Walking through designed variants of a minibinder against TsaE

The target is the tRNA threonylcarbamoyladenosine biosynthesis protein TsaE from Sulfurospirillum; the sequence shown may be one domain of it.

Target sequence: MKEKIFEAGLNELEDICKFLLEILKTEGIVLLEGDLAAGKTTLVKAFARYLHLDVSKVSSPTFSIMNEYEDKIRHYDIYQKGINGFLQSGLLETLGEKDRYYFIEWADEEFETMLKNMGFDYVKVVIETKEKKRIYKVNVDAYTQSR
Starting binder, the first baseline: MRVPREEAERFLRALEPGGDGREYLRFVREHRPYVDAALREFAAEHAEEVAEVRERAGGPEASLRQVFYRLLVADPELYRAMVASFREFVREHA

Predicted starting complex, target first:
């Protein structure tokens, strides 16, 4: 199965976090897609909490800048300047270190293509709003499962 | 500027399609001057094509490393030419 779908409220994200950890193990890249206020940053916060990290500083990064939480999570937002801003800032070279999780908000098809061509595995989470709940589509097609 | 042959050979394997992106980035971080020198030789050999990619990557101020990463998405033939150029560079400078 290449995609798993979760329907959850904002306080019901533990099952999604558990599933992400089962795929990623100790490290890996998660791409977050969804409209403004869809819950992308909230999922990052839930994941940090699931790892028992201090979540008081979890917030959306600005201008393709990276936030790092306790040397375990690197959190990126490329909404403002896209892939070119990400590359110009030197942020690509901050990926791929061991024992870290990478959450990238607003990654586009070009960014995904770059990761694929470099041979990175990643999980893509598409978040959609449905009335009082959100639908999380967790796609693992870009994850080789041998990793 | 010198790099252990074994590390340079791992980097060449990481540059191949579907290679190891972690090793790719580790080598770039640890051996920036070596990678920059290899990129300069590639750019001299393909000056016109590199100039065109540079314009799309943000204009004349785009670094050669920005061009290098843009090839991953923009031009598979030129990327293969770059890998071949890097292979020759390693042969000559390992």

The structures here are predicted, and every verdict on binding is computed from them; nothing was measured.

1. The first variant carried two substitutions, R29L in the binder's helix 2 and R65I in its helix 5. In the baseline, the R29 side chain hydrogen-bonded to the backbone of target residues E93 and L95 and lay against E93, while R65 formed a salt bridge with E93. My guess, from the computed result, was that R29L with R65I strongly weakens binding, so the baseline stayed. L29 still lay against E93, but I65 hardly reached it, and the salt bridge from the binder's R32 to E93 disappeared as well. The likely reason is that the pair stripped away much of the positive charge facing an acidic target residue.

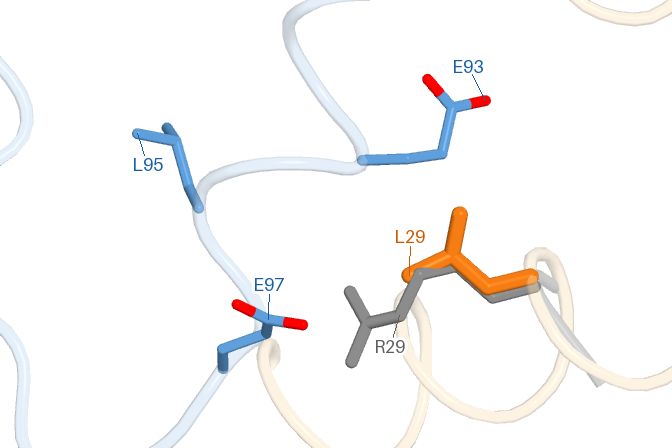
Close-up of R29L, with the old side chain in gray, the new one in orange and target residues E93, L95 and E97 in blue. The close-ups each come from a single predicted structure, whose polar contacts are dashed; the text goes by what most predictions agree on, which may be fewer bonds.

2. The next variant combined R22M and L25F in helix 2 with R65K in helix 5. R22 had a salt bridge with the target's E27 and sat against G96; L25 was surrounded by the target's L92, L95, M118 and F120; R65 was paired with E93. Computed R22M, L25F and R65K vs. the baseline: strongly negative for predicted binding, and none was kept. The model could not place the three new side chains reliably, so their contacts are unknown. R65K at least preserved the charge. One possibility is that phenylalanine was too large for the pocket that leucine had filled, but the variant does not isolate it.

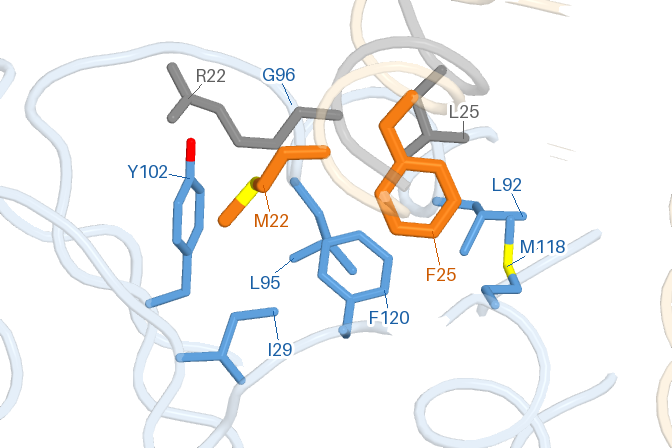
Close-up of L25F and R22M, with target residues I29, L92, L95, G96, Y102, M118 and F120.

3. This variant had R22W and V28K in helix 2 and V73A in helix 5. R22 made the contacts just described, V28 lay against the target's E93, and V73 against E110 and M114. The R22W, V28K, V73A variant was predicted to bind the target much worse, and the baseline stood. That happened despite some gains: W22 spread over I29, L95, G96, Y102 and F120, and K28 formed a salt bridge with E93. A73 kept both of its neighbors. However, the binder's L25 lost L92, and R29 lost its bond to the backbone of L95. Perhaps the bulky tryptophan disturbed its neighbors on helix 2, though three changes at once leave this open.

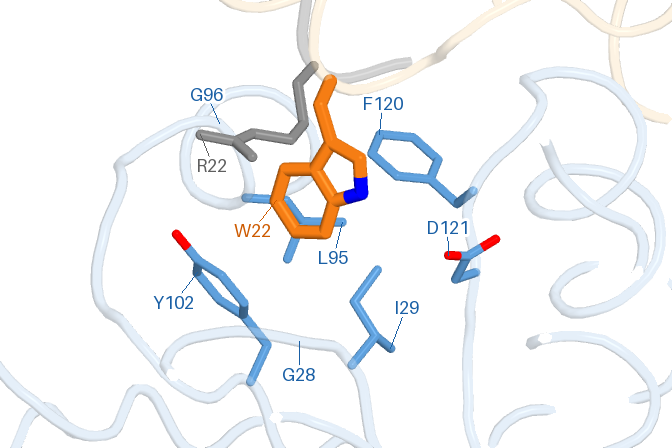
Close-up of R22W, with target residues G28, I29, L95, G96, Y102, F120 and D121.

4. Here the only substitution was Y79L in helix 6, at a position with no steady contact with the target. The binder with Y79L was a weaker predicted hit than the baseline, and the substitution was dropped. L79 did not touch the target either. Elsewhere, R22 gained F120, while R70 lost L87 and L72 lost N117. These small shifts do not explain the result; an effect on the binder's own fold is possible but not shown.

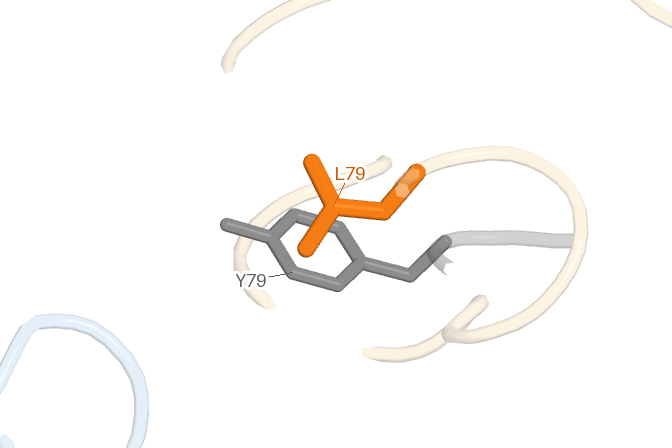
Close-up of Y79L, where no target residue is close enough to be drawn.

5. Y24L in helix 2 was paired with Q66H in helix 5. Y24 rested on the target's M118, and Q66 on L87 and Q88. Y24L and Q66H left the binder's computed hold on the target tighter than the baseline's, so both were carried forward into a new baseline. L24 still rested on M118. H66 kept its two neighbors, added contact with N84 and hydrogen-bonded to it. That extra polar link is a plausible source of the gain, but the share owed to Y24L cannot be separated.

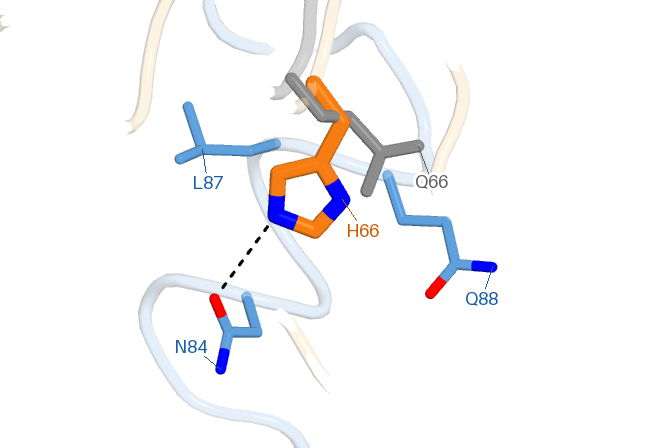
Close-up of Q66H, with target residues N84, L87 and Q88.

6. Three substitutions came next: G19A in the loop before helix 2, L25R in helix 2 and L72K in helix 5. G19 only grazed the target's M118 and G119. L25 sat among L92, L95, M118 and F120, and L72 touched M118 while its backbone hydrogen-bonded to N117. Following G19A, L25R and L72K, the modelled complex with the target was far less stable, and the baseline was retained. The new side chains had no dependable placement. The likely problem is that two positive charges replaced greasy side chains in largely nonpolar surroundings, though G19A may also have contributed.

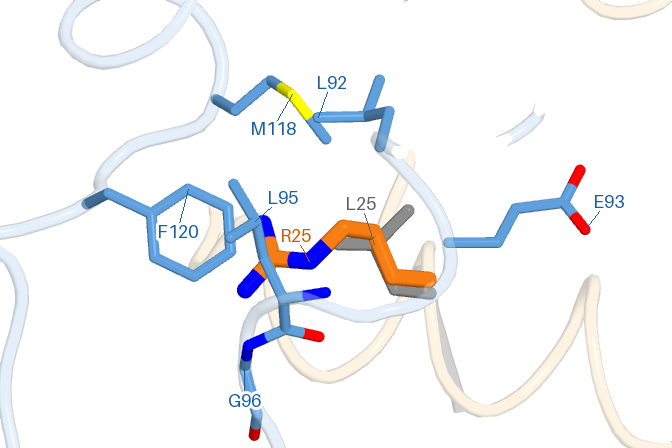
Close-up of L25R, with the variant laid onto the earlier design's pose and target residues L92, E93, L95, G96, M118 and F120.

7. This variant held R22Y and V28A in helix 2 and Y69R in helix 5. R22 was paired with E27 and touched G96 and F120; V28 lay against E93; Y69 touched L87, L92 and E93 and hydrogen-bonded to E93. My guess, again from computation, was that R22Y, V28A and Y69R together strongly weaken binding; none was kept. Y22 settled against G96, E97, K98 and F120, and A28 lost its steady contact. R69 formed a salt bridge with E93 and a side-chain hydrogen bond to the backbone of L87. Even so, placing a charged side chain beside L87 and L92 may have been costly, although the variant cannot assign the blame.

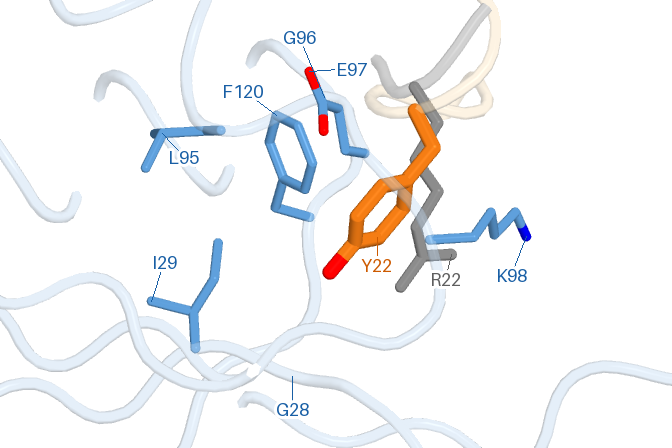
Close-up of R22Y, with target residues G28, I29, L95, G96, E97, K98 and F120.

8. L72F in helix 5 was tested alone. L72 touched the target's M118, and its backbone hydrogen-bonded to N117. Computed L72F vs. the baseline: positive for predicted binding, and F72 became part of the new baseline. The backbone bond remained, and the side chain now covered N117 as well as M118. Nearby, Y69 gained M118, V73 gained T113, and G21 added a backbone-to-backbone hydrogen bond with G119. The larger aromatic ring probably filled this patch better than leucine, and here no other substitution shares the credit.

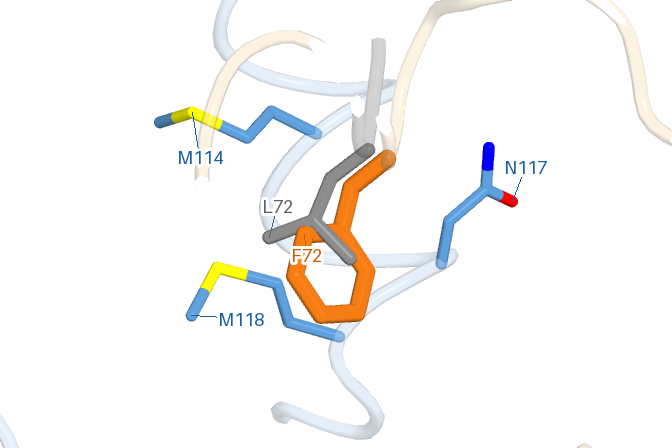
Close-up of L72F, with target residues M114, N117 and M118.

9. R29K in helix 2, E61Q in a loop and Y69F in helix 5 were combined. R29 bonded to the backbone of E93 and L95, E61 only brushed Q88, and Y69 touched L87, L92, E93 and M118 while hydrogen-bonding to E93. The R29K, E61Q, Y69F variant was predicted to bind the target worse, and the baseline was unchanged. K29 swapped its former contacts for a salt bridge with E97, and Q61 had no steady contact. F69 kept all four neighbors but, lacking the hydroxyl, lost the bond to E93. That loss may explain part of the drop.

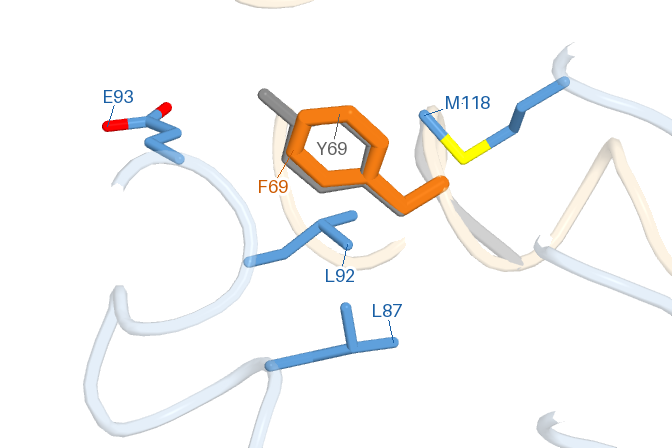
Close-up of Y69F, with target residues L87, L92, E93 and M118.

10. G21M at the start of helix 2 was joined by V73Q in helix 5. G21 made backbone-to-backbone hydrogen bonds with M118 and G119, and V73 touched E110, T113 and M114. The binder with G21M and V73Q was a much weaker predicted hit than the baseline, and neither was kept. M21 touched M118 and F120 but lost the backbone bonds; Q73 kept only M114. L25 also lost L95 and M118. A side chain at position 21 probably crowded a close backbone approach, with V73Q possibly adding to the harm.

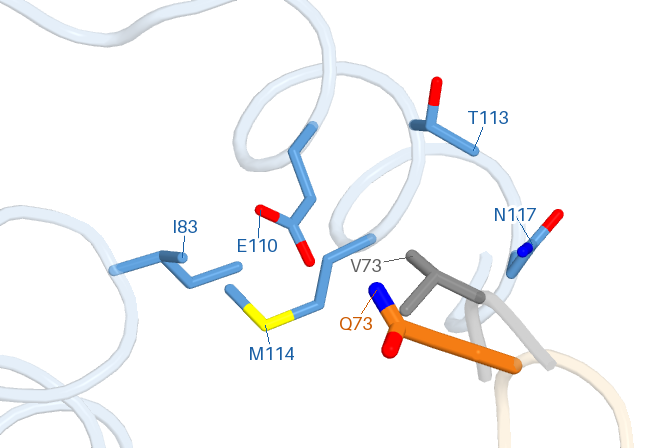
Close-up of V73Q, with target residues I83, E110, T113, M114 and N117.

11. V28H was a single substitution in helix 2, where V28 made only marginal contact with E93. V28H left the binder's computed hold on the target looser than the baseline's, so V28 stayed. H28 touched E93 no more than valine had. Meanwhile G21 lost its bond with G119, R22 lost F120, and R29 lost its bond to the backbone of L95. The larger, more polar side chain may have unsettled its surroundings, but its own contacts do not show how.

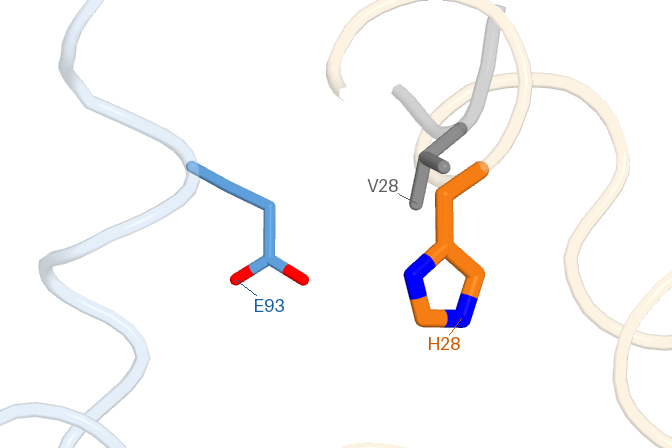
Close-up of V28H, with target residue E93.

12. R29K returned, now with H66S and Y69H in helix 5. H66 hydrogen-bonded to N84 and Q88 and also touched L87; R29 and Y69 had the contacts given for variant 9. Following R29K, H66S and Y69H, the modelled complex was far less stable, and the baseline held. K29 again turned to E97, S66 scarcely met L87 and Q88, and H69 kept L87 and L92 but lost E93 and M118. The small serine probably left much of its site uncovered, though its effect is tangled with the loss at position 69.

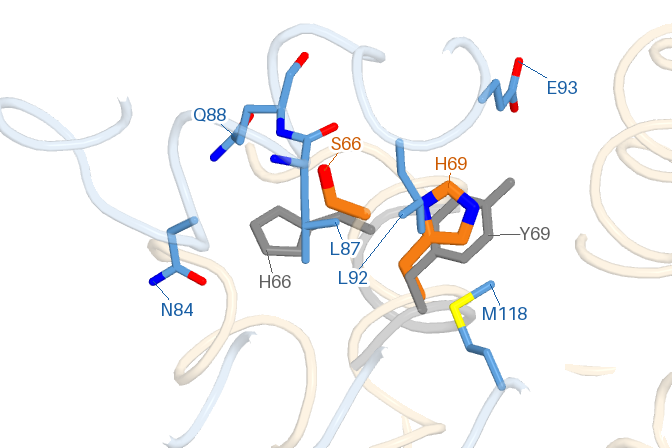
Close-up of Y69H and H66S, with target residues N84, L87, Q88, L92, E93 and M118.

13. Two helix 2 substitutions, R22Y and R29L, were tried together. R22 held E27 through a salt bridge and touched G96 and F120, while R29 bonded to the backbone of E93 and L95. My guess, on the computed evidence, was that R22Y with R29L leaves binding about unchanged; the baseline was kept. Y22 touched only F120, L29 made slight contact with E93, and H66 lost its bond to Q88. So many lost contacts would suggest a decline, and the contacts do not explain why none was predicted.

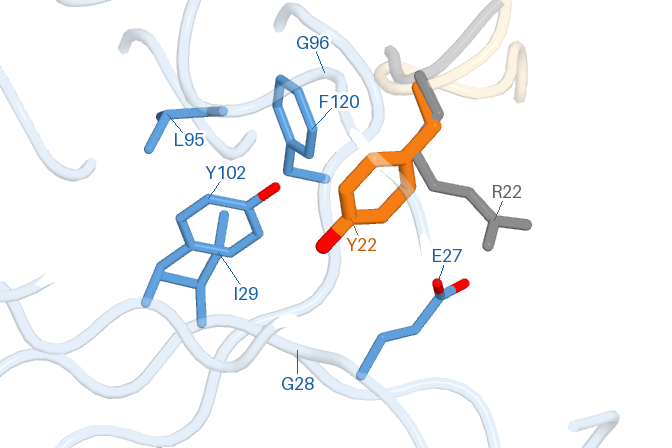
Close-up of R22Y, with target residues E27, G28, I29, L95, G96, Y102 and F120.

14. D20E, in the loop before helix 2, came with G21S. D20 lightly touched M118 and G119, and G21 formed its backbone bonds with the same two residues. Computed D20E and G21S vs. the baseline: strongly negative for predicted binding, and both were discarded. E20 lost its contact; S21 touched F120, but the backbone bonds were gone. Even serine's small side chain may have been too much at position 21, although D20E was changed alongside it.

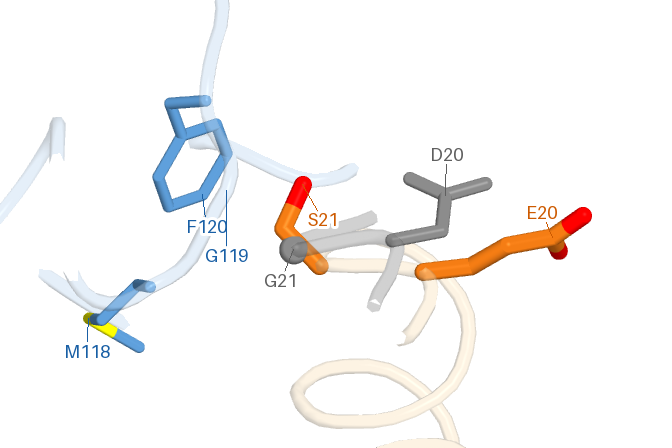
Close-up of G21S and D20E, with target residues M118, G119 and F120.

15. E41R in helix 3, H66L in helix 5 and A74D in the loop after it formed the next variant. E41 and A74 had no steady contact, while H66 touched N84, L87 and Q88 and hydrogen-bonded to N84 and Q88. The E41R, H66L, A74D variant was predicted to bind the target better, and all three were carried into a new baseline. L66 kept N84 and Q88 but gave up both hydrogen bonds. R41 touched nothing, and D74 sat near the like-charged E110, which should not help. S63 now bonded to Q88 through both backbone and side chain, and A57's backbone bonded to N84. Those new bonds may account for the gain, but no single substitution can claim it.

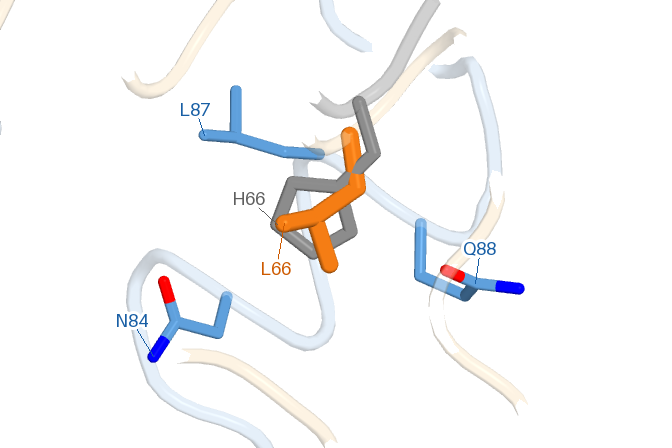
Close-up of H66L, with target residues N84, L87 and Q88.

16. G21L was tested alone in helix 2, where G21 made its backbone bonds with M118 and G119. The binder with G21L was a much weaker predicted hit than the baseline, and glycine stayed. L21 touched M118 and F120 but lost both backbone bonds, and L25 lost L95 and M118. The bulk of leucine probably prevented the close backbone approach, and here nothing else had been changed.

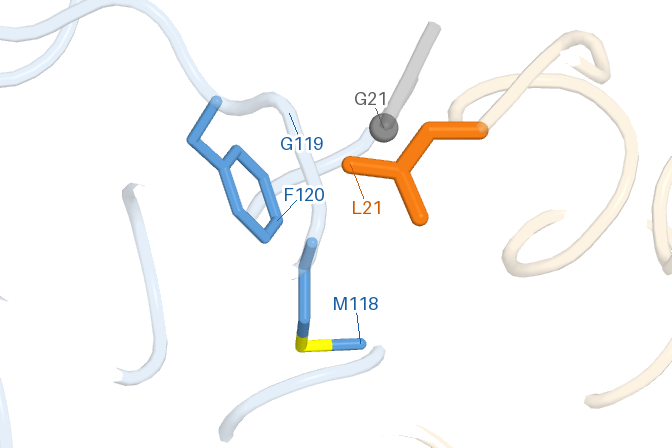
Close-up of G21L, with target residues M118, G119 and F120.

17. L66F and V73A in helix 5 were combined with D74L in the following loop. L66 touched N84 and Q88, V73 touched E110 and M114, and D74 lay near E110. L66F, V73A and D74L left the binder's computed hold on the target looser than the baseline's, and none was kept. F66 regained L87, and L74 removed the like charge near E110. But A73 kept only M114, and S63 lost both bonds to Q88. The smaller alanine and the missing polar links may have outweighed the gains; the variant cannot say which mattered more.

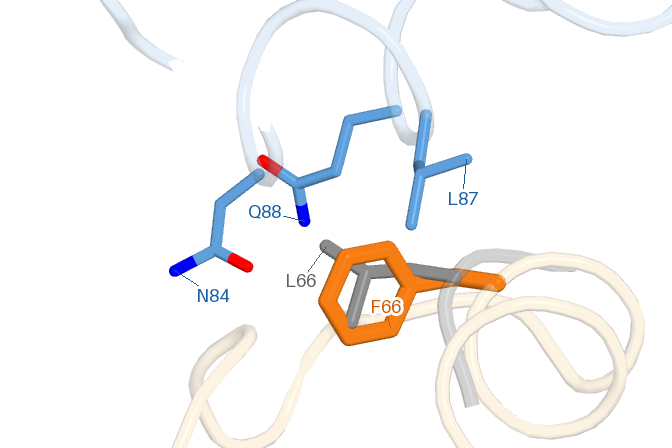
Close-up of L66F, with target residues N84, L87 and Q88.

18. F72Y in helix 5 was a single substitution. F72 touched M114, N117 and M118, and its backbone hydrogen-bonded to N117. Following F72Y, the modelled complex was about equally stable, and F72 was retained. Y72 kept the backbone bond and its contacts with N117 and M118 but lost M114. The aromatic ring was preserved, and the added hydroxyl formed no new bond to the target, which fits a flat result.

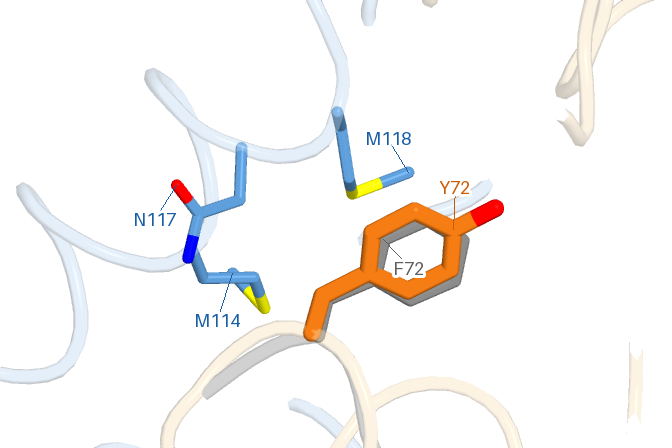
Close-up of F72Y, with target residues M114, N117 and M118.

The best design was variant 15, predicted to bind far better than the starting binder. It combines Y24L, L72F, E41R, A74D and leucine at position 66, which began as Q and passed through H.

Final binder: MRVPREEAERFLRALEPGGDGRELLRFVREHRPYVDAALRRFAAEHAEEVAEVRERAGGPEASLRLVFYRLFVDDPELYRAMVASFREFVREHA

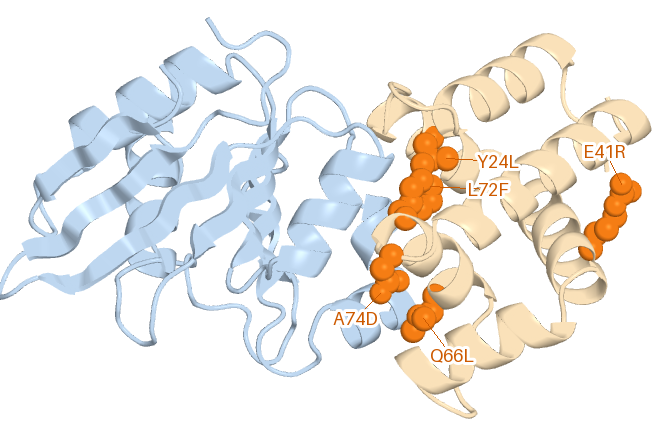
The whole final complex, with the target in pale blue, the binder in pale orange and the side chains that differ from the start as orange spheres.

What this target wants from a binder

The predictions favor a bare glycine at position 21, close to the target's M118 and G119. Methionine, serine and leucine there all went with large predicted losses, and leucine did so alone. Beside it, position 25 favors leucine among L92, L95, M118 and F120; phenylalanine and arginine both appeared in much worse variants, though never alone.

Position 72 favors an aromatic side chain over N117 and M118. Phenylalanine beat leucine, and tyrosine did about as well. Position 69 favors tyrosine, which covers L87 and L92 while hydrogen-bonding to E93; arginine, phenylalanine and histidine all came with losses, always in company. Position 66 is more forgiving: histidine and leucine each arrived with gains, while serine and phenylalanine came in weaker combinations. Valine is the safer choice at 73 and at 28, where histidine alone was worse.

Around the acidic E93, positive charge from R29, R32 and R65 looks useful as a group, but not every arginine seems essential: replacing R22 and R29 together was roughly neutral. Above all, the predictions advise against side chains at position 21 and charges in the greasy patches, and they caution that a position far from the target, such as 79, can still matter.